Side-chain swaps in a nanobody against a YceI-like protein

The target is a lipid/polyisoprenoid-binding YceI-like domain-containing protein from Flavobacteriales.

Target sequence: MTRYLLFFSFFFITNQILSQSIKWSLDIKNSFISYDGKHFLHNWSGKNEKIRGVIVENIKEENFEQIALAMFVKDFDSANGNRDSNMMELLEVIKFPKIEYYSNKISLDQDEISFLGNLNFHGISRDLDINSEIKKTNKKLTLSGEFSVSLVDHDVKLPTFMLRSIEKEVLIKYQLLFNRSDN

Starting nanobody, numbered sequentially along the chain: EVQLQASGGGFVQPGGSLRLSCAASGATSSNHRMGWFRQAPGKEREFVSAIRSGIRDTHYYADSVKGRFTISRDNSKNTVYLQMNSLRAEDTATYYCAWREPLSDGKFYYYWGQGTQVTVSS

Backbone model:
Amino acid sequence: MTRYLLFFSFFFITNQILSQSIKWSLDIKNSFISYDGKHFLHNWSGKNEKIRGVIVENIKEENFEQIALAMFVKDFDSANGNRDSNMMELLEVIKFPKIEYYSNKISLDQDEISFLGNLNFHGISRDLDINSEIKKTNKKLTLSGEFSVSLVDHDVKLPTFMLRSIEKEVLIKYQLLFNRSDN
Amino acid sequence: EVQLQASGGGFVQPGGSLRLSCAASGATSSNHRMGWFRQAPGKEREFVSAIRSGIRDTHYYADSVKGRFTISRDNSKNTVYLQMNSLRAEDTATYYCAWREPLSDGKFYYYWGQGTQVTVSS
């Protein structure tokens, strides 16, 4: 009696471990992150459509285990080549070519998913909580929302024009589509 | 620790309106969502509406109340309001204010107010 119960529990544990996770891979063609910059005299925006990312889901627990996003500074396009070149110089792109976000503390309730994570930007890591709208089917997962990043918190020198600096807060907007990977 | 004080419940005829309010005190977290749940006798507590303050406010509604209920907040971000229009008998329930914040273990933690009764009956 007791030996059968222990054997049965062990069998269930090993099977669950072997088949617990789904990987959701970011669909680069249908995903973007954009920024809005502001100055007293004008506003501008840039868009990155070359984001790499993954979300890992635990099937058994029905929760998300982690998210990792990566992109290159050089892939932001403001439709102004001089501005993009100045931005890459300002952000010291040779030293700090990548922007990365990671979280392993993820909560889901109703239509909202919350990430308690870390942003590495301009060589500075900061905690960054992101609350995102989520739409999920059995094949696709879409995250959308917006948040703010302080350039000063990441040691970015604010450019000055007409004796006024650009605003330190940059609005980030995103729509990220992920496809299920069943391997 | 968050404390929530809800008010504004009452008795109303079908088609009528009520406005609930919920004031929060003791709160220190900027990463939270405030909202309303309801529970009718013999039923499970169900989500009604929520608001998350941010660069722009984000509003959430259960399908059963979309278009009839409107959630809003005051400038202090510590008080939320639920404007309930076109009330129906099915809206009869105890309404609970809730404050939700994420925990470091990846779960949400809820603080609950005292319930306020809403009764819709002719």
């Amino acid at each position: 009696m007791t030996r059968y119960l222990l054997f049965f529990s062990f069998f269930f544990i090993t099977n669950q471990i072997l088949s617990q996770s789904i990987k959701w891979s970011l669909d680069i063609k249908n995903s973007f992150i954009s920024y809005d910059g502001k100055h007293f005299l004008h506003n501008w925006s840039g868009k990155n459509e070359k984001i790499r990312g993954v979300i890992v889901e635990n099937i058994k627990e029905e929760n998300f285990e982690q998210i990792a996003l990566a992109m290159f500074v050089k892939d932001f396009d403001s439709a102004n080549g001089n501005r993009d070149s100045n931005m890459m110089e300002l952000l010291e792109v040779i030293k700090f070519p990548k922007i990365e976000y990671y979280s392993n503390k993820i909560s889901l309730d109703q239509d909202e998913i919350s990430f308690l994570g870390n942003l590495n930007f301009h060589g500075i890591s900061r905690d960054l909580d992101i609350n995102s709208e989520i739409k999920k089917t059995n094949k696709k997962l879409t995250l959308s929302g917006e948040f703010s990043v302080s350039l000063v918190d990441h040691d970015v020198k604010l450019p000055t024009f007409m004796l006024r600096s650009i605003e330190k807060e940059v609005l980030i907007k995103y729509q990220l589509l992920f496809n299920r990977s069943d391997n | 620790e968050v404390q929530l004080q809800a008010s504004g419940g009452g008795f109303v005829q079908p088609g009528g309106s009520l406005r609930l309010s919920c004031a929060a005190s003791g709160a220190t977290s900027s990463n939270h969502r405030m909202g309303w749940f309801r529970q009718a006798p013999g039923k499970e507590r169900e989500f009604v509406s929520a608001i998350r303050s941010g660069i722009r406010d984000t509003h959430y509604y259960a399908d059963s109340v979309k278009g009839r209920f409107t959630i809003s907040r005051d400038n202090s971000k510590n008080t939320v309001y639920l404007q309930m229009n076109s009330l129906r008998a099915e809206d009869t329930a105890t309404y609970y204010c809730a404050w939700r914040e994420p925990l470091s273990d990846g779960k949400f933690y809820y603080y609950w107010g005292q319930g306020t009764q809403v009764t819709v009956s002719s």

Every structure and binding outcome here comes from prediction, and none from measurement.

Design 1. In our computational screen, R56A/Y110D is predicted to weaken binding sharply relative to the starting nanobody, the initial reference. In that reference, R56 in CDR2 forms a salt bridge with target E146, despite lying near the like-charged target K173, and Y110 in CDR3 hydrogen-bonds to target D109. The variant has no reliable pose. Alanine cannot keep the bridge, and aspartate may repel D109, so either swap could be responsible.

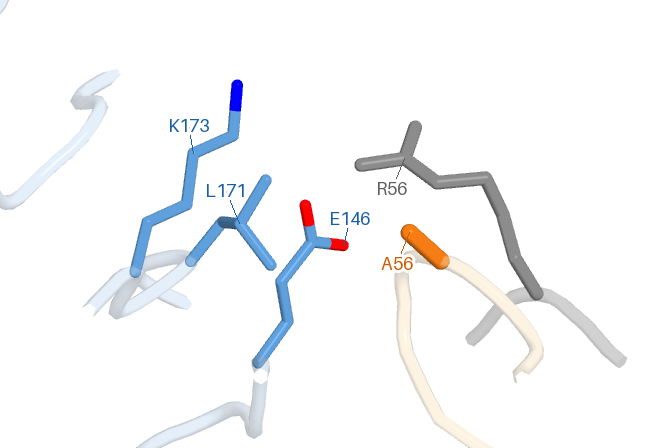
R56A near target E146, L171 and K173, with the old side chain in gray, the new one in orange and target residues in blue. The close-ups each come from a single predicted structure, whose polar contacts are dashed; the discussion ignores those that don't recur across predictions.

Design 2. With R33N, the binder likely ranks far below the reference. R33 in CDR1 forms a salt bridge with target E112, and the asparagine variant cannot be placed on the target with confidence. Asparagine is shorter and neutral, and probably lacks the reach to engage this acidic patch.

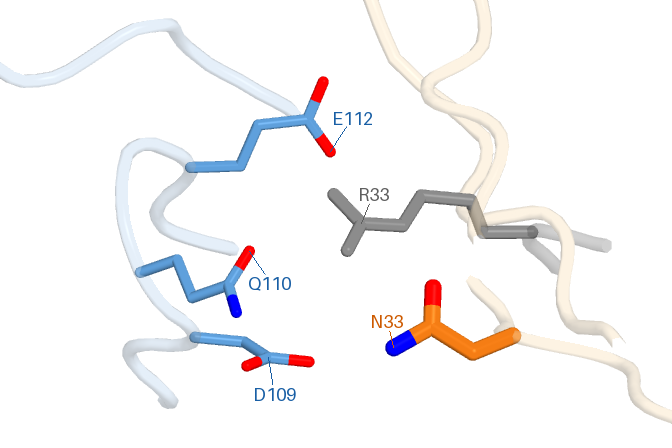
R33N near target D109, Q110 and E112.

Design 3. Model output for I55L shows essentially unaltered binding. I55 in CDR2 rests against target S148, and leucine keeps that contact while also reaching target L171. The two side chains match in size and hydrophobicity, which may explain the tolerance. The added contact brings no clear benefit, and the reference keeps isoleucine.

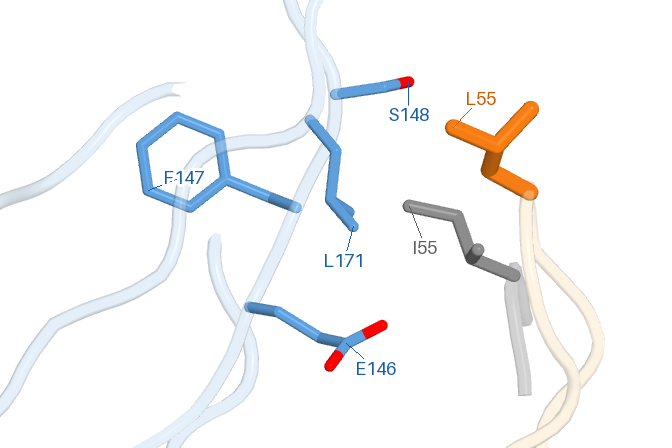
I55L near target E146, F147, S148 and L171.

Design 4. Relative to the reference, R52P/R100Y makes the nanobody a much poorer predicted binder. R52 in CDR2 forms a salt bridge with target E112 and both packs against and hydrogen-bonds to target N131. R100 in CDR3 pairs with target D109 and E112. No dependable complex emerges after the swaps. Removing both positive charges from this acidic site is a plausible cause, although proline may also distort CDR2.

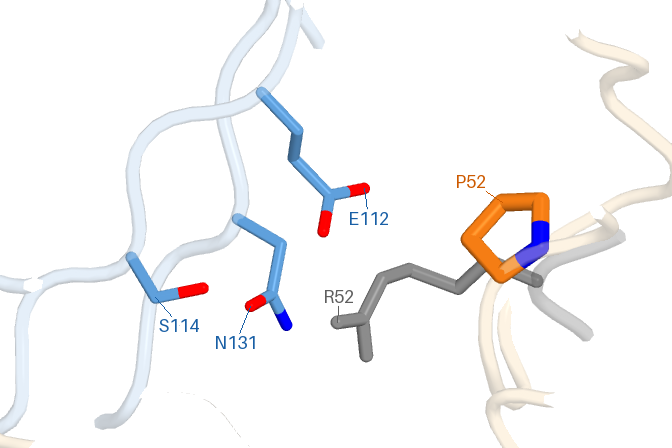
R52P overlaid on the reference pose, near target E112, S114 and N131.

Design 5. The computed binding verdict for R33Y is much worsened. The salt bridge from binder R33 to target E112 is again removed, and the model settles on no convincing pose. Tyrosine is longer than asparagine and can donate a hydrogen bond, but its rigid, neutral ring appears to be a poor substitute for arginine's flexible chain and charged tip.

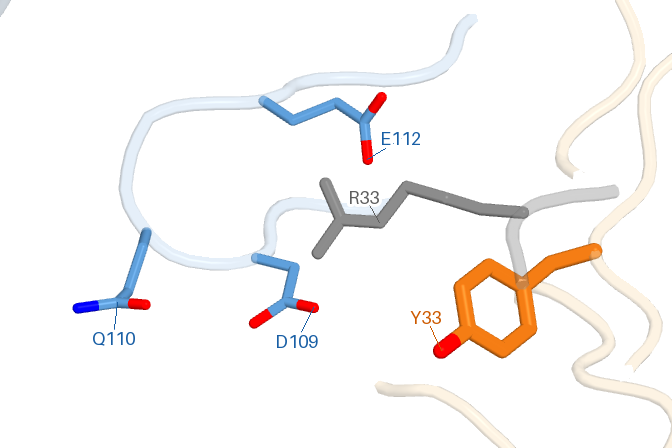
R33Y near target D109, Q110 and E112.

Design 6. Predicted affinity for the N31T/R56T variant goes down steeply. In the reference, N31 in CDR1 hydrogen-bonds to target D129 and N131 and lies against D129, while binder R56 pairs with target E146. The variant's placement is uncertain. Threonine is polar, but it offers neither asparagine's amide nor arginine's charge and length, and the two losses cannot be separated here.

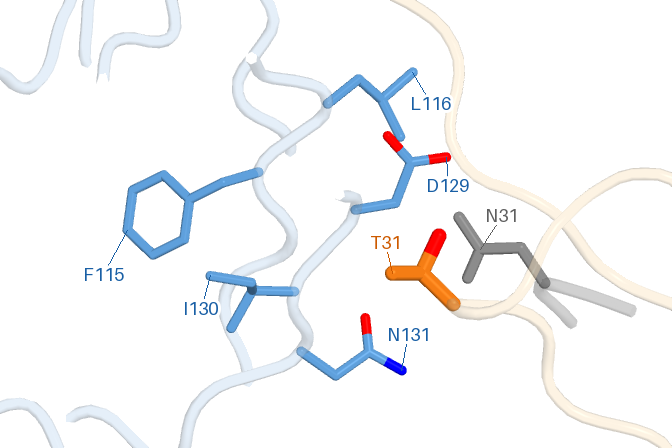
N31T near target L116, D129 and N131.

Design 7. In our computational screen, N31Y is predicted to weaken binding severely. The small amide that hydrogen-bonds to target D129 and N131 becomes a bulky ring, and no trustworthy pose remains. Because this swap stands alone, it shows that binder position 31 is sensitive in its own right, probably to both size and hydrogen-bond geometry.

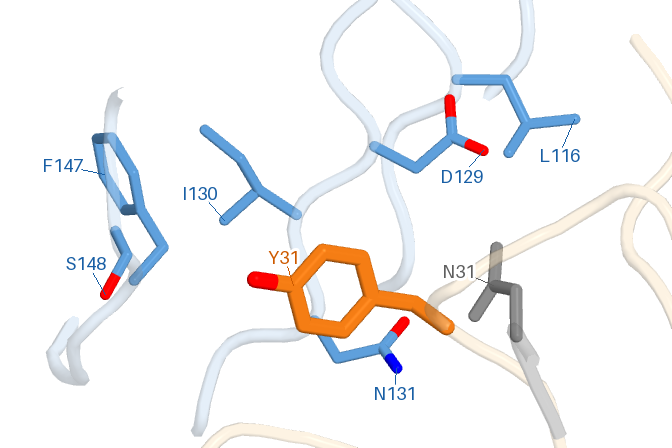
N31Y near target L116, D129, N131 and F147.

Design 8. With P102L, the binder likely ranks far above the reference. P102 in CDR3 packs against target L116, whereas leucine covers both L116 and S114. Its longer aliphatic side chain probably fits this strand surface better, and removing proline may also let the loop relax.

The rest of the interface shifts too. Binder R33 gains a hydrogen bond to the backbone of target Q110 and packs against E112, and binder T58 meets target E133. Binder N31 loses its bond to target D129, binder I55 leaves target S148, and binder K107 loses its backbone bond to target S107. The P102L design becomes the reference.

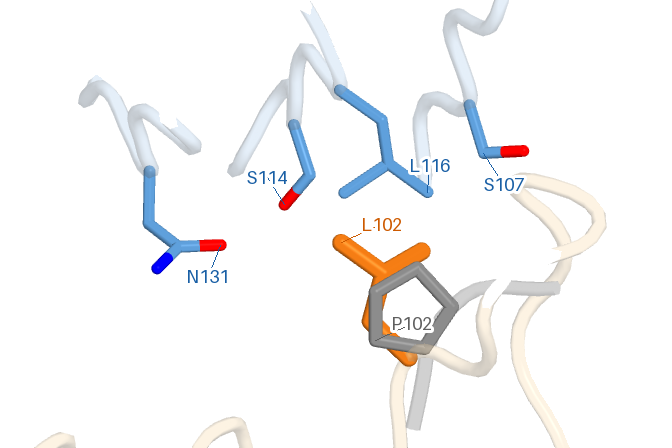
P102L near target S107, S114, L116 and N131.

Design 9. Model output for R33K/L103M shows strongly impaired binding. Binder R33 now engages both target E112 and the Q110 backbone, while L103 in CDR3 only grazes target L116. The variant yields no well-defined complex. Lysine keeps the charge but lacks arginine's broad, flat hydrogen-bonding group, which makes it the likelier cause, although a cost from methionine is not excluded.

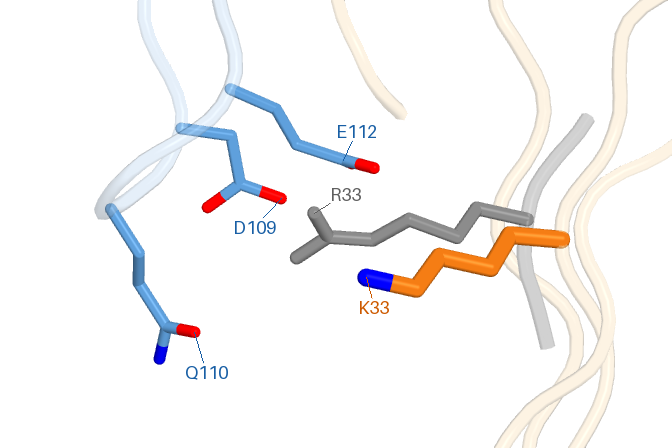
R33K near target D109, Q110 and E112.

Design 10. Relative to the reference, R56M/F108V makes the nanobody a far poorer binder in the model. F108 in CDR3 lies across target S107, L108, D109 and S114, whereas valine just brushes S107. At binder position 56, methionine reduces the salt bridge with target E146 to a glancing contact. Binder R33 and R100 also lose their hydrogen bonds to the target backbone at Q110 and D109, respectively. Lost aromatic coverage and lost charge pairing may both contribute.

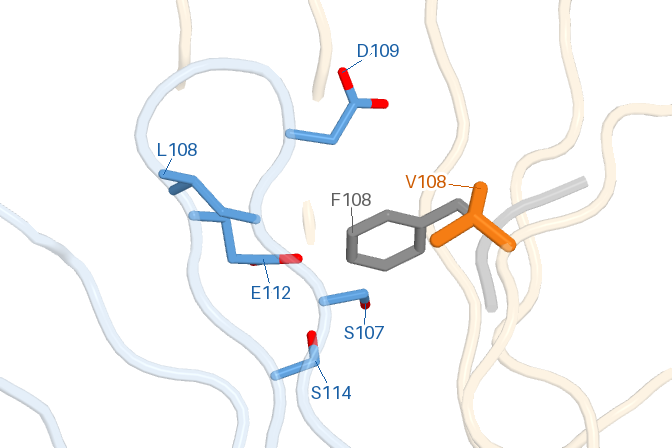
F108V near target S107, L108, D109 and S114.

Design 11. The predicted binding verdict for R33L/G106L is much worsened. Leucine at binder position 33 cannot reproduce the polar contacts with target Q110 and E112. G106 in CDR3 hydrogen-bonds through its backbone to target S107, and a side chain there could crowd the strand or alter the loop. The pose is unresolved, and since other R33 swaps are damaging alone, this result says little about G106.

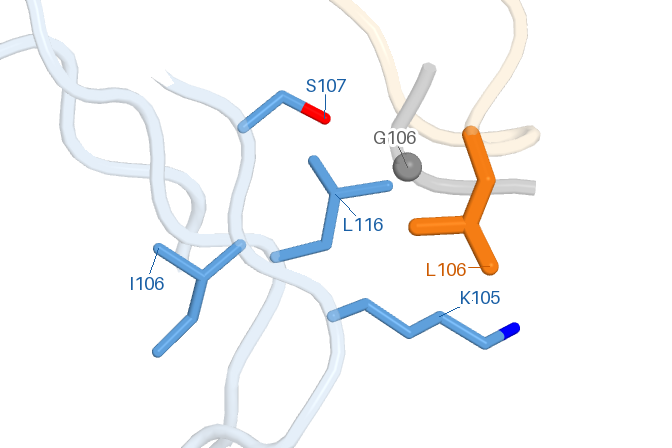
G106L overlaid on the reference pose, near target K105, S107 and L116.

Design 12. Predicted affinity for the I55V/S104T variant goes up. Binder I55 packs against target F147 and L171 in the current reference, and the smaller valine keeps this hydrophobic contact. In CDR3, threonine preserves the backbone hydrogen bond from S104 to target K105. These unchanged contacts do not explain the gain, and neither swap can be credited alone.

Elsewhere, binder N31 regains its bond to target D129, and binder R33 and Y110 gain hydrogen bonds to target Q110. R33 loses its salt bridge with target E112, and binder R100 its bond to the target D109 backbone. The value of R33 therefore seems to extend beyond charge pairing. Both swaps join P102L in the new reference.

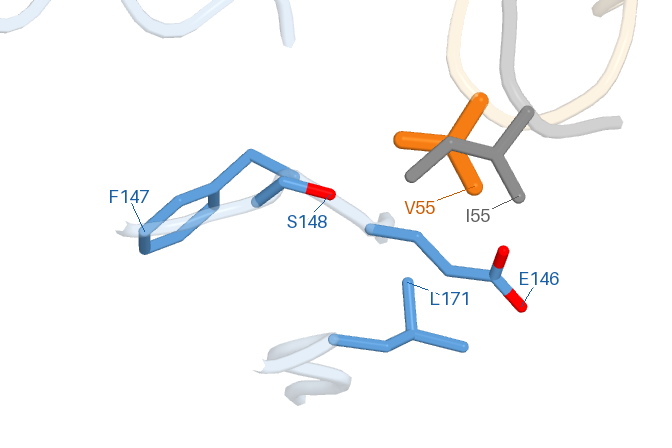
I55V near target E146, F147, S148 and L171.

Design 13. In our computational screen, F108D is predicted to weaken binding greatly. The binder's aromatic ring spans target S107, L108, D109 and S114, and with aspartate the model finds no credible arrangement. The swap removes a broad packing surface and brings a negative charge close to D109. As with valine in design 10, a small side chain seems unable to cover this patch.

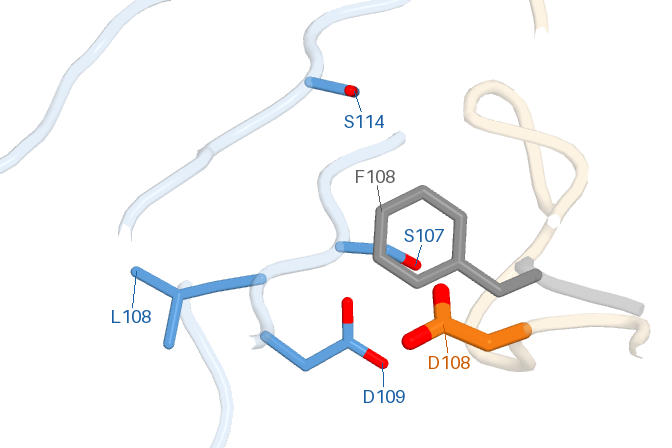
F108D overlaid on the reference pose, near target S107, L108, D109 and S114.

Design 14. With L102W, the binder likely ranks far below the reference. Leucine sits on target S114 and L116. Tryptophan keeps S114 but leaves L116, reaching instead to target S107, D109 and E112 and hydrogen-bonding to E112. Binder Y110 gains packing against D109, but binder R33 loses its hydrogen bonds to target Q110, and binder N31 its bond to target D129. The large ring probably trades a good hydrophobic fit for an intrusion into the polar network, so its wider contact does not help.

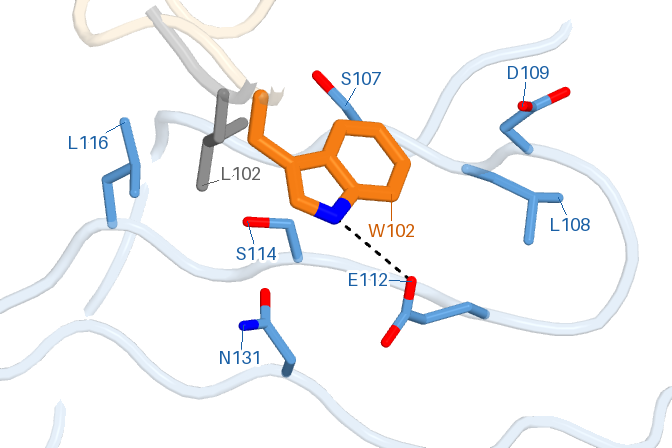
L102W near target S107, D109, E112, S114 and L116.

Design 15. Model output for R56A/G106T shows heavily impaired binding. Alanine removes the binder's salt bridge with target E146, and threonine adds a branched side chain where the glycine backbone bonds to target S107. The variant has no reliable pose. Designs that replace R56 or G106 have so far all fared badly in the predictions, but neither position has been changed alone.

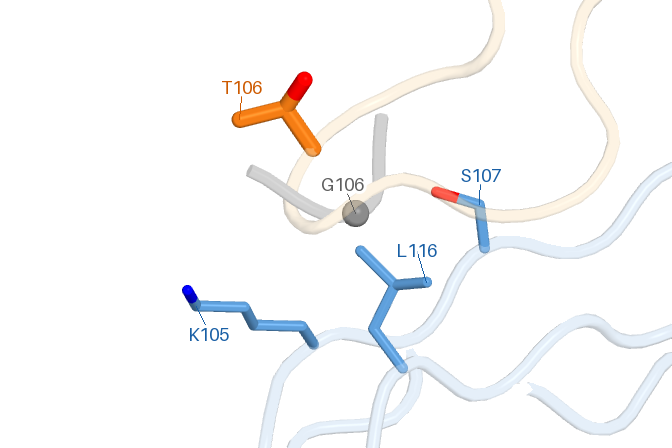
G106T overlaid on the reference pose, near target K105, S107 and L116.

Design 16. Relative to the reference, R33Y/T104E makes the nanobody a much weaker predicted binder. Binder R33 hydrogen-bonds to target Q110 and packs against E112, and binder T104 bonds through its backbone to target K105. The variant cannot be positioned with confidence. Glutamate might in principle pair with K105, but any benefit is hidden, and design 5 suggests that R33Y is enough to cause the drop.

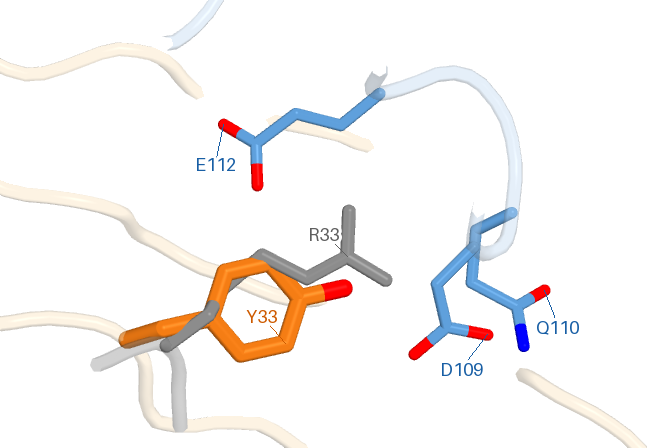
R33Y near target D109, Q110 and E112.

Design 17. The computed binding verdict for V55T/Y110F is much worsened. Threonine puts a hydroxyl where binder V55 meets the hydrophobic target F147 and L171. Phenylalanine removes the hydroxyl with which binder Y110 can bond to target D109 and Q110. No convincing complex results. Both swaps roughly preserve shape, which points to mismatched polarity at one or both sites.

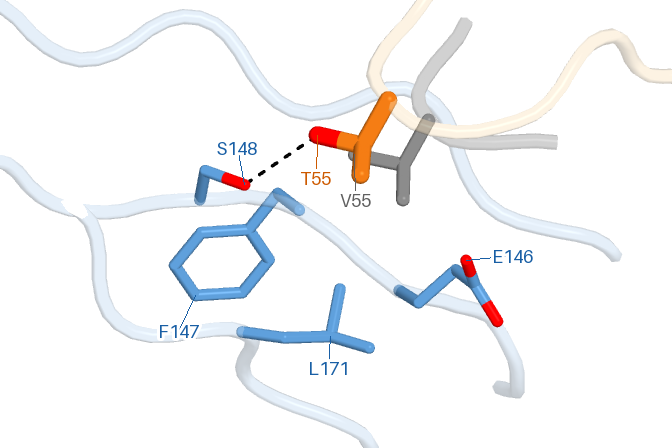
V55T near target E146, F147, S148 and L171.

The best design overall is design 12, which carries I55V/P102L/S104T. It has a confidently modelled interface and is predicted to bind far better than the starting nanobody.

Final sequence: EVQLQASGGGFVQPGGSLRLSCAASGATSSNHRMGWFRQAPGKEREFVSAIRSGVRDTHYYADSVKGRFTISRDNSKNTVYLQMNSLRAEDTATYYCAWRELLTDGKFYYYWGQGTQVTVSS

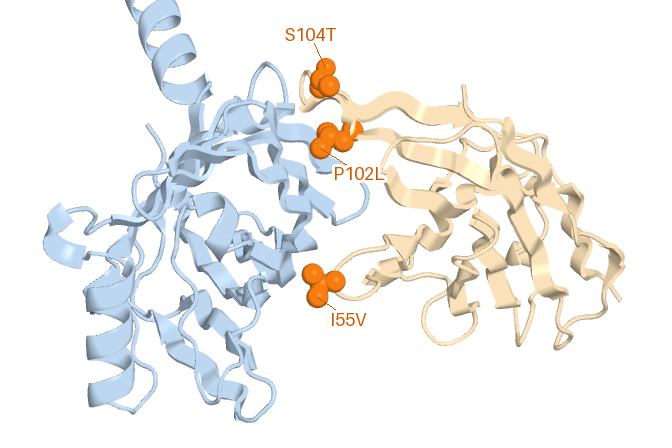
The final complex, with the target in pale blue, the binder in pale orange and the side chains that differ from the start as orange spheres.

The predictions favor a binder that meets the target's acidic D109–E112 stretch with arginines and hydrogen-bond donors. In the final design, binder R52 and R100 pair with target E112, R100 also pairs with D109, and R33 bonds to Q110. Binder Y60 and Y110 add hydrogen bonds to the same stretch. The evidence is strongest for R33, where no replacement tried is tolerated. Binder R52, R100 and Y110 are changed only in paired swaps, and Y60 is untested.

On the neighboring strands, the predictions favor a medium-sized aliphatic residue at binder position 102, with leucine over target S114 and L116 giving the only gain traced to a single swap. They also favor phenylalanine at 108 across target S107 to D109, and asparagine at 31 facing target D129 and N131. With less certainty, they support an aliphatic residue at 55 against target F147 and L171, arginine at 56 opposite target E146, and threonine at 104 and glycine at 106, whose backbones bond to target K105 and S107.

The predictions argue against removing the interface arginines, placing acidic side chains near target D109, shrinking binder F108, or putting bulky rings at binder positions 31 and 102.